# Reading an antibody interface on the Mth938-like domain

One acidic residue stands out on this target, the Mth938-like domain-containing protein: a glutamate on a strand, surrounded mostly by greasy and basic neighbors. An arginine from the antibody's heavy chain pairs with it, and two leucines of the same loop hydrogen-bond to it through their backbones. The binder is an antibody Fv, one heavy and one light variable domain. Every structure and every outcome below comes from computation; nothing here has been measured.

Target sequence: MIDSYSFGRIVIDGKTYTSDVIIYPDNVNDCWWRKSGHLLQNEDLTDVIQYNPEVLIVGTGDNGLMKVPNDTKQFLESKGIELISEETRKACDIYNKLKGRRKVVAAFHLTC

Starting design, heavy chain then light chain: VH: QVQLQQSDAELVKPGASVKISCKASGYTFTQQPIHWAKQKPEQGLEWIGYIKPKDGDTKYNEKFKGKATLTADKSSSTAYMQLNSLTSEDSAVYFCKRGLLAHWGQGTTLTVSS VL: DIQMTQSPASLSVSVGETVTITCRASENIEDLLAWYQQKQGKSPQLLVYAADYLKDGVPSRFSGSGSGTQYSLKINSLQSEDFGSYYCQHSVRYPYTFGGGTRLEIK

Folding the sequences together gives this model.
């Protein structure tokens, strides 16, 4: 359950995180790092692909500046993973609506 | 590109059975449930149920229990819906659909005629 | 089963007008509501999911709103390609029932 989000700060199940996160059903990876800070590439999602969720929710930052390129979208589509990409505030909302109903993983950029 | 290709239109007599297919391509078939819906001419849509191809798990609208049987063949990436004991009430277009973001098959028209 | 009451059943309007279609659920559906467009002879196409999230590629003249038991689809500045049928569907619990539909016709 995402309790709150603001620029650079997210509270998940009562715990505060200040770095980019990947949220799995059973745990949170609070050490998520990308090769390019504003570009989500296939190599940034290796552990997500191995987990094999039904839905990946990508939060593209408070201002939506992280880009999801077409080759990343096509790769996820070929794996049958439905991609929802929104500004992180909106991505938090849809995550809370879908968790527990679908096998969902969330990958959130918390700042710009 | 995700595609759901359904089998051709069917014309059948009352009392018969029919098996409608939904072949998936462009993605890993076992990753998403396949839902089925019925649409009678000039009428709305009805949800029939779903199947999870990975393990065969199904849920049915109570209205369609005993009428519809949902199966999936992982080796051919194809979902099936069998309709039994057909009557004129079963004449409709039937759709398969994948996922939350809604990739639909093209529909299969079933006509039950004496 | 959750009853989905959709209104109006049909509507004749001119290009350029603004249209609102409503969907009432018999109980709270927690914003888990989709809107579909279906043109004659075609499969339904998703417009809106989770009450107010526009599917990628859907024109911004479409918008969804509502909460609880009351939901709406709004089409601003109607275009000729928007004529057809519209359906809501909830996904809060089985069975995932549809609204009865709204046929949108050229006046």
């Amino acid at each position: 359950m995402i309790d709150s989000y603001s620029f650079g700060r997210i509270v998940i199940d009562g715990k505060t995180y200040t770095s980019d996160v990947i949220i799995y059903p059973d745990n949170v990876n609070d050490c998520w790092w990308r090769k390019s800070g504003h570009l989500l590439q296939n190599e940034d999602l290796t552990d997500v692909i191995q987990y094999n969720p039904e839905v990946l929710i990508v939060g593209t930052g408070d201002n939506g500046l992280m880009k999801v390129p077409n080759d990343t979208k096509q790769f996820l589509e070929s794996k049958g993973i439905e991609l929802i990409s929104e500004e992180t505030r909106k991505a938090c909302d849809i995550y809370n609506k879908l968790k527990g109903r679908r096998k969902v993983v969330a990958a959130f950029h918390l700042t710009c | 590109q995700v595609q759901l290709q359904q089998s051709d239109a069917e014309l059948v007599k009352p009392g018969a059975s029919v098996k409608i297919s939904c072949k998936a391509s462009g993605y890993t078939f076992t990753q998403q449930p396949i839902h089925w819906a019925k649409q009678k001419p000039e009428q709305g849509l009805e949800w029939i149920g779903y199947i999870k191809p990975k393990d065969g798990d199904t849920k049915y609208n109570e209205k369609f229990k005993g009428k519809a049987t949902l199966t999936a063949d992982k080796s051919s990436s194809t979902a099936y819906m069998q309709l039994n004991s057909l009557t004129s009430e079963d004449s409709a277009v039937y759709f398969c659909k994948r996922g939350l973001l809604a990739h639909w098959g093209q529909g299969t028209t079933l006509t039950v005629s004496s | 089963d959750i009853q989905m009451t959709q209104s109006p059943a049909s509507l004749s309007v001119s290009v350029g007008e603004t249209v609102t279609i409503t969907c009432r659920a018999s109980e709270n559906i927690e914003d888990l509501l989709a809107w579909y467009q279906q043109k004659q002879g075609k499969s339904p196409q998703l417009l809106v999911y989770a009450a107010d999230y526009l599917k990628d590629g859907v024109p911004s003249r479409f918008s969804g709103s509502g909460s609880g038991t009351q939901y709406s689809l709004k089409i601003n500045s109607l275009q000729s390609e928007d004529f057809g049928s519209y359906y809501c569907q909830h996904s809060v619990r089985y069975p995932y029932t549809f609204g009865g539909g709204t046929r949108l016709e050229i006046k």

Positions count sequentially along each chain, so they do not follow the usual antibody numbering schemes.

The glutamate is target E82. Heavy R98 makes the salt bridge to it, and heavy L100 and L101, also in CDR-H3, supply the backbone hydrogen bonds. In CDR-H1, heavy Q31 and Q32 reach the target's loops around N52, E54 and G80. The light chain covers a more basic region: light D31 pairs with target K97, light E30 with target R101, and light Y49 and Y53 pack near target I94. This is the first baseline.

## Trial 1: heavy T to V at position 28, G to L at 99, L to F at 101; light L to F at 32

Together these four mutations are predicted to bind far worse, and the baseline stays. In the baseline, heavy T28 shares a backbone hydrogen bond with target S78, heavy G99 only grazes E82 and R102, heavy L101 packs on E82 and light L32 packs on R101. The model finds no arrangement of the variant it can trust, so its new contacts cannot be read. Bulk is one possible reason: leucine at heavy 99 puts a large side chain where glycine has almost none.

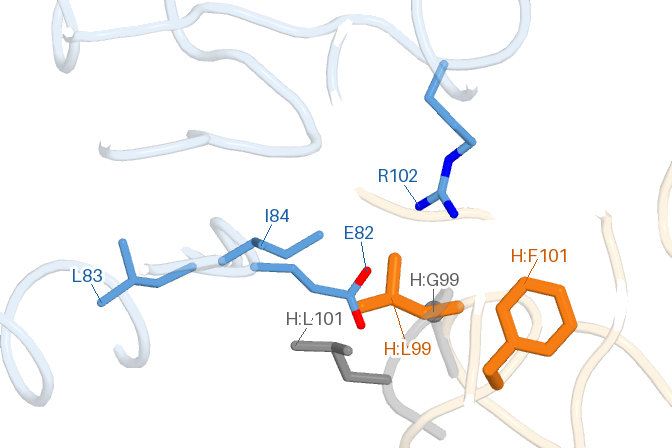
Heavy L101F and G99L laid onto the earlier design's pose, with the old side chains in gray, the new ones in orange, and target residues E82, L83, I84 and R102 in blue. These views use one predicted model apiece and draw its polar contacts as dashes; a bond that most other predictions lack is treated as absent in the text.

## Trial 2: heavy P to V at position 33, L to V at 100, L to P at 101; light L to V at 32

Predicted affinity decreases by a large margin, so the baseline is unchanged. Heavy P33 has no steady contact to lose. Heavy L100, however, packs on target L98, and light L32 packs on target R101. Valine is smaller than leucine and may leave less surface for packing at both places. The variant's pose is again too uncertain to show which mutation matters.

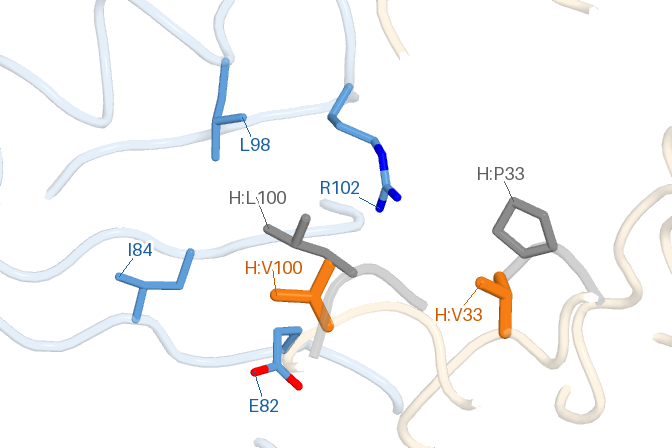
Heavy L100V and P33V near target residues E82, I84, L98 and R102.

## Trial 3: heavy Q to E at position 31; light D to Q at 31, S to I at 91, V to T at 92

This set is expected to hurt, though less severely, and it is not carried forward. Here the pose can be read. Heavy E31 keeps a hydrogen bond to target N52 but loses those to the backbone of N52 and P53, along with its packing on G80. Light Q31 still packs on target K97 without the salt bridge, probably because glutamine carries no charge. Light T92 keeps the backbone hydrogen bond to R101, and light I91 merely brushes R102. Elsewhere, light L32 gains packing on K97 while light Y53 loses its hydrogen bond to the backbone of K90.

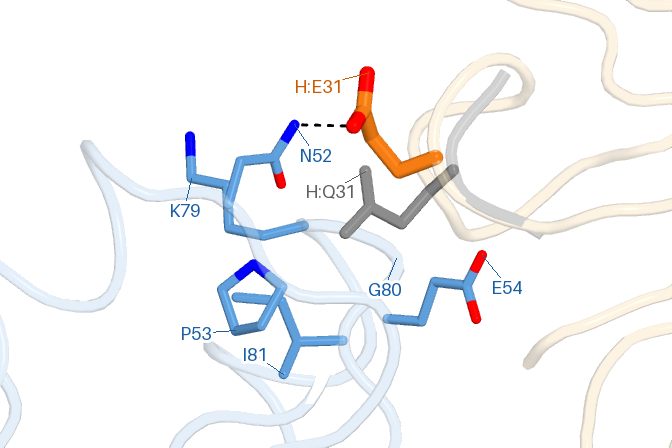
Heavy Q31E near target residues N52, P53, E54, K79, G80 and I81.

## Trial 4: heavy T to A at position 28, Q to R at 32; light L to G at 32, Y to R at 53

The combination is predicted to bind far worse, and the baseline holds. Heavy Q32 starts with hydrogen bonds to the backbone of target E54 and G80, and light Y53 with packing on E86 and I94 plus hydrogen bonds to D93 and the backbone of K90. No reliable pose shows what replaces them. Arginine at light 53 would bring positive charge close to target K90, a plausible source of repulsion, but the other three mutations could be as much to blame.

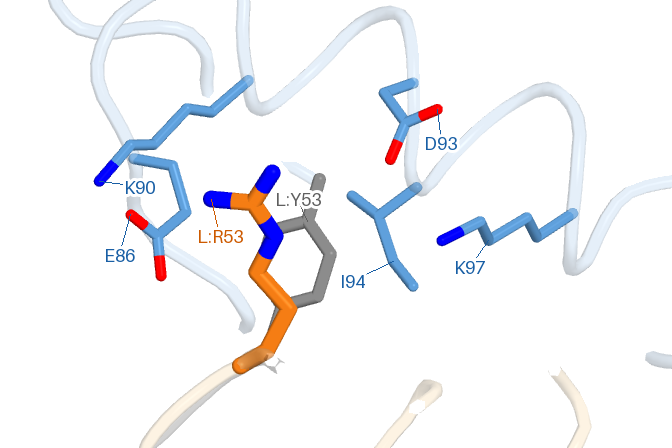
Light Y53R laid onto the earlier design's pose, near target residues E86, K90, D93, I94 and K97.

## Trial 5: heavy P to L at position 33; light D to L at 31

The pair is expected to reduce affinity greatly, leaving the baseline as it was. Light D31 both packs on target K97 and forms a salt bridge with it. Leucine has no charge to offer that lysine, which may contribute to the loss. Heavy P33 touches nothing steadily, so contacts give no account of its part, and the variant's own interface is not predicted with confidence.

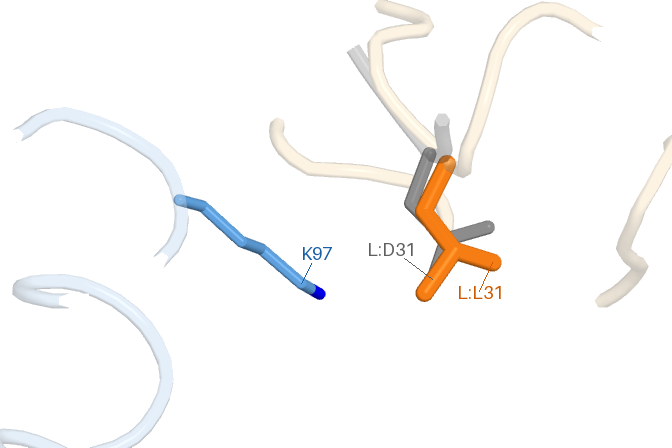
Light D31L laid onto the earlier design's pose, near target residue K97.

## Trial 6: heavy Q to L at position 31, L to I at 100; light E to D at 30, Y to L at 96

Predicted affinity falls steeply, and none of the four mutations is kept. Heavy Q31 hydrogen-bonds to target N52 and to the backbone of N52 and P53. Leucine's side chain cannot hydrogen-bond, a likely handicap there. Light E30 has a salt bridge with R101, and aspartate would keep the charge on a shorter side chain. Light Y96 has no steady target contact. With the modelled pose unresolved, these effects cannot be separated.

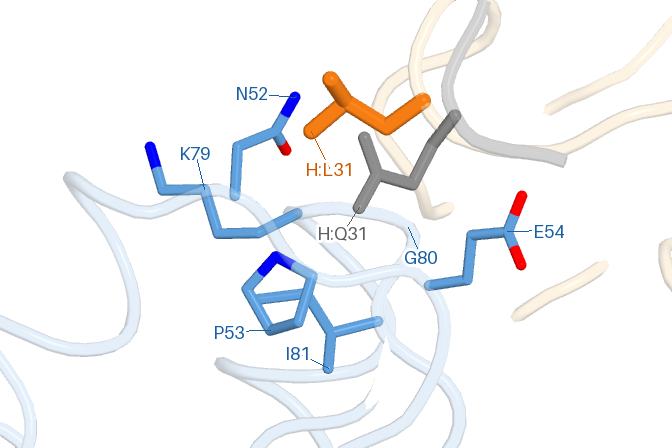
Heavy Q31L near target residues N52, P53, E54, K79, G80 and I81.

## Trial 7: heavy L to M at position 101; light L to R at 32

This double mutant is predicted to bind much worse, so the baseline remains. Light L32 packs on target R101. An arginine there would set one positive charge beside another, which probably disfavors the contact. Heavy L101 packs on E82 and gives it a backbone hydrogen bond; whether methionine keeps either is unclear, because the model does not commit to a pose.

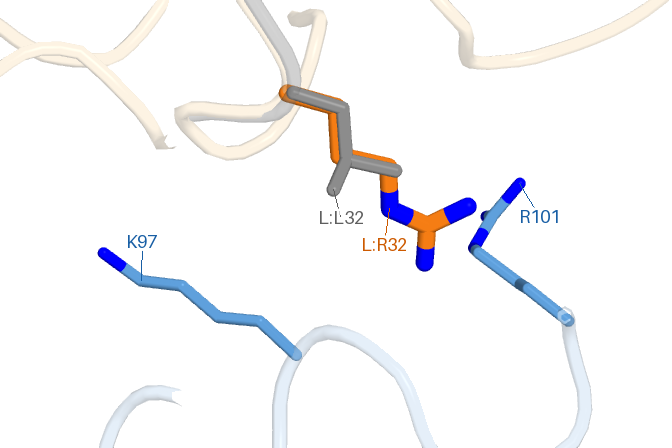
Light L32R laid onto the earlier design's pose, near target residues K97 and R101.

## Trial 8: light D to W at position 31, Y to F at 53

Both mutations sit in the light chain, and together they are expected to hurt badly; the baseline is kept. Tryptophan at 31 gives up the negative charge that pairs with target K97, a reasonable suspect. Phenylalanine at 53 retains the ring of tyrosine but not its hydroxyl, at a position that hydrogen-bonds to target D93. The prediction cannot be trusted to show the new contacts, and the two mutations are never tested apart.

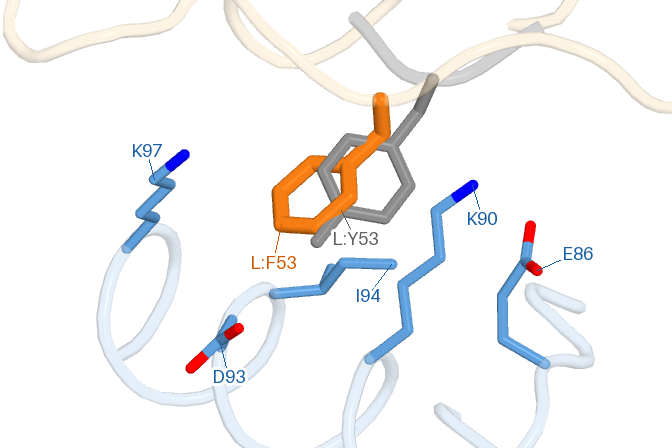
Light Y53F near target residues E86, K90, D93, I94 and K97.

## Trial 9: light S to D at position 91, V to Y at 92

Predicted affinity increases, and this design becomes the new baseline. Light S91 only skims target R101, whereas light D91 forms a salt bridge with R102: an acid facing a base. Light Y92 keeps the backbone hydrogen bond to R101 that V92 had, and now packs on that arginine too. There are costs, since light E30 loses its salt bridge with R101 and light Y53 its hydrogen bond to the backbone of K90. Heavy V2 gains a backbone hydrogen bond to E77. The added contacts with the two arginines probably outweigh the losses, but the two mutations share the credit.

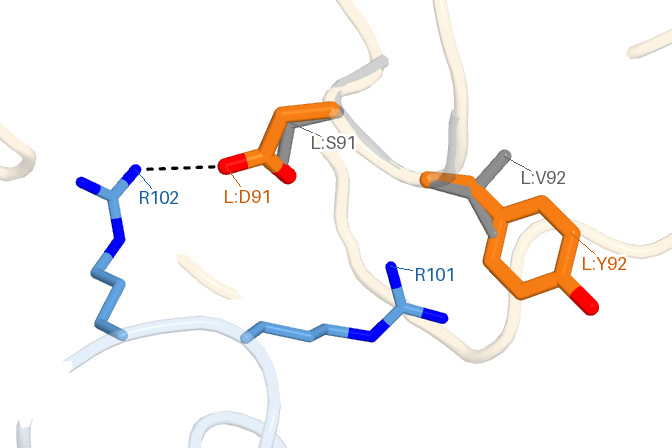
Light V92Y and S91D near target residues R101 and R102.

## Trial 10: heavy G to K at position 99; light Y to F at 49

Against the new baseline, this pair is predicted to bind far worse and is dropped. Heavy G99 grazes target E82, and light Y49 packs on I84. The contacts do not explain the size of the drop: lysine's charge is opposite to that of E82, and phenylalanine could still pack. The variant's pose is not dependable enough to say more.

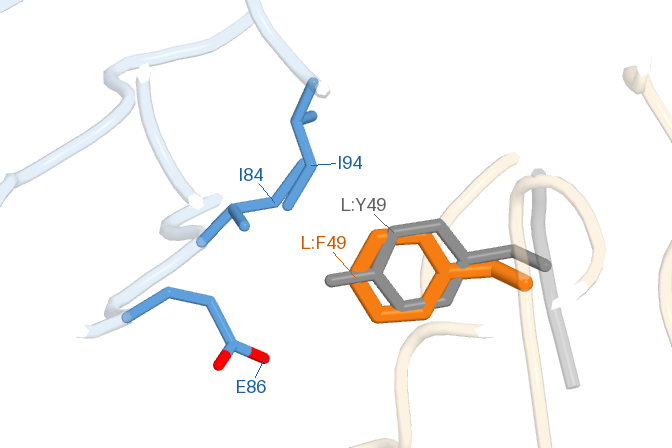
Light Y49F near target residues I84, E86 and I94.

## Trial 11: light Y to W at position 49, D to L at 52

The change is expected to reduce affinity, and the baseline stays. Light W49 packs on target I84 as Y49 does, and also on I94. Light D52 starts with a salt bridge to K97, although it also lies near D93, which has the same charge. Leucine has no steady target contact, and light Y53 loses its packing on K90. Losing the charged pair with K97 may cost more than the tryptophan gains.

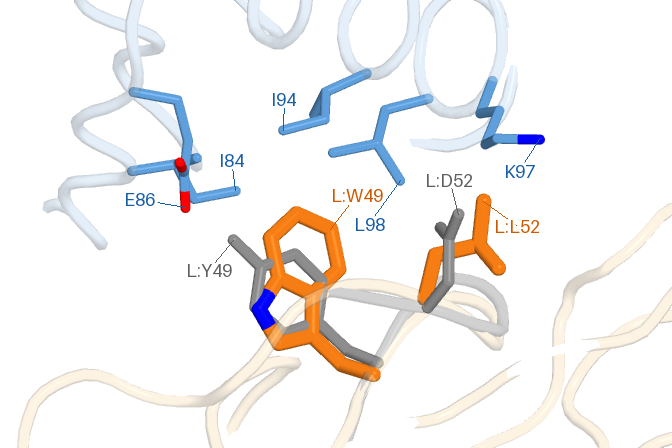
Light Y49W and D52L near target residues I84, E86, I94, K97 and L98.

## Trial 12: heavy L to Y at position 100; light L to Y at 32

Both tyrosines are carried forward, because the design is predicted to bind better. Heavy Y100 keeps the backbone hydrogen bond to target E82 and the packing on L98, and adds packing on R102. Light Y32 packs on K97 and R101 and hydrogen-bonds to R101 and to the backbone of K97. Tyrosine combines an aromatic ring with a polar hydroxyl, which likely suits this mix of greasy and basic surface. Around them, light Y49 gains packing on I94 and light A50 on K97. Light D52 trades its salt bridge with K97 for a backbone hydrogen bond to K90, light D31 no longer packs on K97, and heavy V2 loses its hydrogen bond to E77.

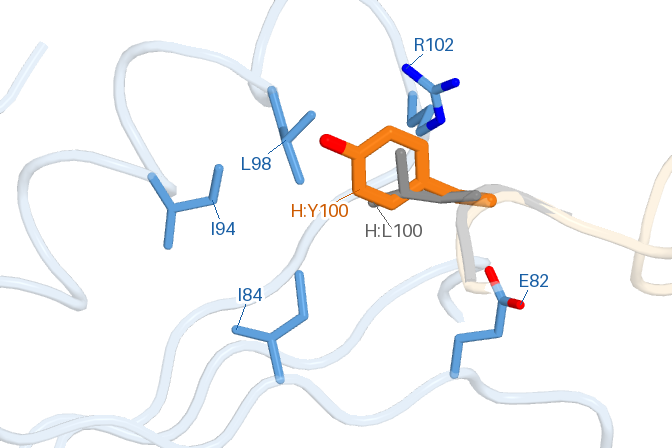
Heavy L100Y near target residues E82, I84, I94, L98 and R102.

## Trial 13: heavy Q to R at position 32; light Y to F at 32, D to S at 91, Y to E at 92

Four mutations at contact positions are expected to hurt severely, and the baseline is retained. Light D91 holds the salt bridge with target R102. Serine is neutral and cannot, which probably matters. Heavy Q32's hydrogen bonds and light Y32's polar contacts are also put at risk. No trustworthy pose emerges, so the blame cannot be divided.

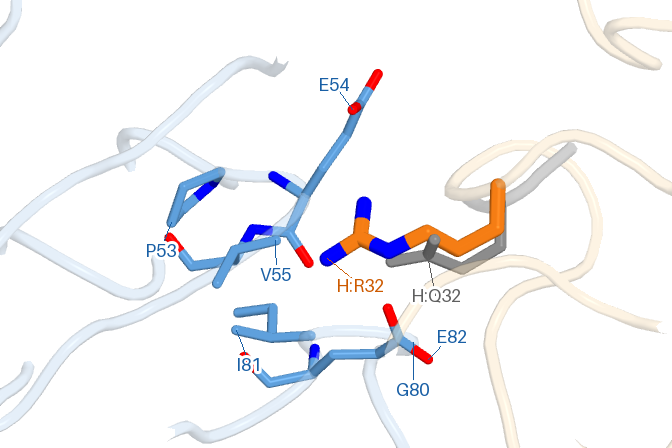
Heavy Q32R laid onto the earlier design's pose, near target residues P53, E54, V55, G80, I81 and E82.

## Trial 14: heavy Y to R at position 100, L to W at 101

Predicted affinity decreases sharply, and the baseline is unaltered. Heavy Y100 packs on target L98 and R102, while heavy L101 packs on E82 and I84. Arginine at 100 would place a positive charge next to R102, a likely mismatch. Tryptophan at 101 is much larger than leucine, but the model gives no firm view of how either residue would sit.

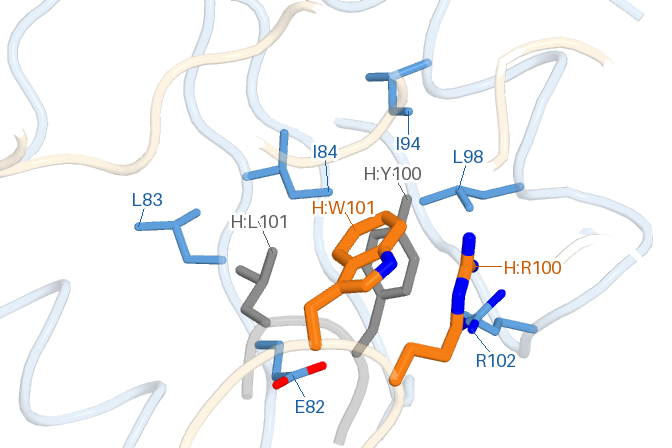
Heavy Y100R and L101W laid onto the earlier design's pose, near target residues E82, L83, I84, I94, L98 and R102.

## Trial 15: heavy D to N at position 55; light Y to L at 32, D to A at 52, L to G at 54

This set is predicted to bind better and replaces the baseline. The contacts do not readily explain why. Light L32 still packs on target K97 and R101 but gives up both of tyrosine's hydrogen bonds. Light A52 loses the backbone hydrogen bond to K90, light G54 touches nothing steadily, and heavy 55 has no steady contact before or after. In return, heavy Q32 packs on E54, light D31 packs on K97 again, and light Y53 hydrogen-bonds to D93, while some packing by heavy Y27, light A50 and light Y53 disappears. No single mutation can be credited.

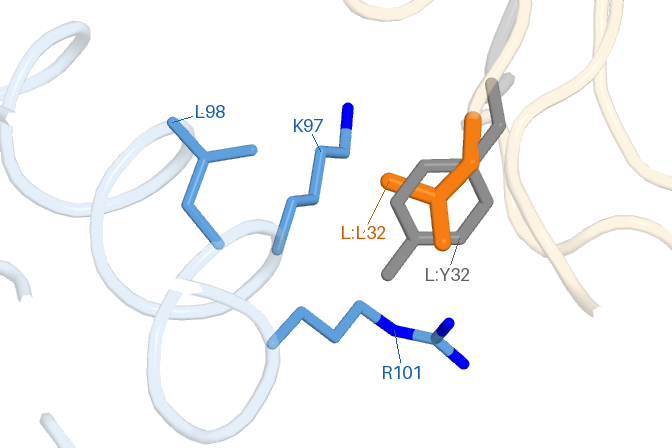
Light Y32L near target residues K97, L98 and R101.

## The final design

The design from trial 15 is the overall best, predicted to bind far better than the start. It differs from the start by heavy D55N and L100Y and by light D52A, L54G, S91D and V92Y; light 32 is back to its original leucine.

Final design, heavy chain then light chain: VH: QVQLQQSDAELVKPGASVKISCKASGYTFTQQPIHWAKQKPEQGLEWIGYIKPKNGDTKYNEKFKGKATLTADKSSSTAYMQLNSLTSEDSAVYFCKRGYLAHWGQGTTLTVSS VL: DIQMTQSPASLSVSVGETVTITCRASENIEDLLAWYQQKQGKSPQLLVYAAAYGKDGVPSRFSGSGSGTQYSLKINSLQSEDFGSYYCQHDYRYPYTFGGGTRLEIK

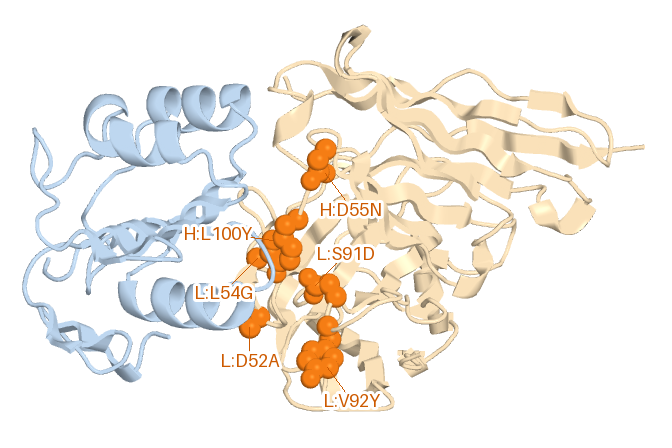
The whole final complex, with the target in pale blue, the binder in pale orange, and the side chains that differ from the start as orange spheres.

## What this target wants from a binder

The predictions favor a heavy chain that holds target E82 from CDR-H3. Heavy R98 supplies the opposite charge and is never varied here. Tyrosine at heavy 100 looks best, packing on I84, L98 and R102; valine, isoleucine and arginine appear only in sets that fail. Leucine at heavy 101 is the safest choice, since phenylalanine, proline, methionine and tryptophan all come with large predicted losses. In CDR-H1, glutamines at heavy 31 and 32 suit the polar loop around N52, E54 and G80.

On the light chain, the basic residues favor acids: aspartate at 31 for K97 and at 91 for R102. Tyrosine at 92 packs on R101, and tyrosines at 49 and 53 remain the preferred choices near I84 and I94. Light 32 accepts leucine or tyrosine. Light 52 depends on its surroundings: leucine accompanies a loss while the aspartate still pairs with K97, yet alanine is part of a gain once that pair is gone.

The predictions advise against adding positive charge beside R101 and R102, replacing light D31 with a neutral residue, or enlarging heavy G99. Every trial combines mutations, so these are leanings for each position, not isolated effects.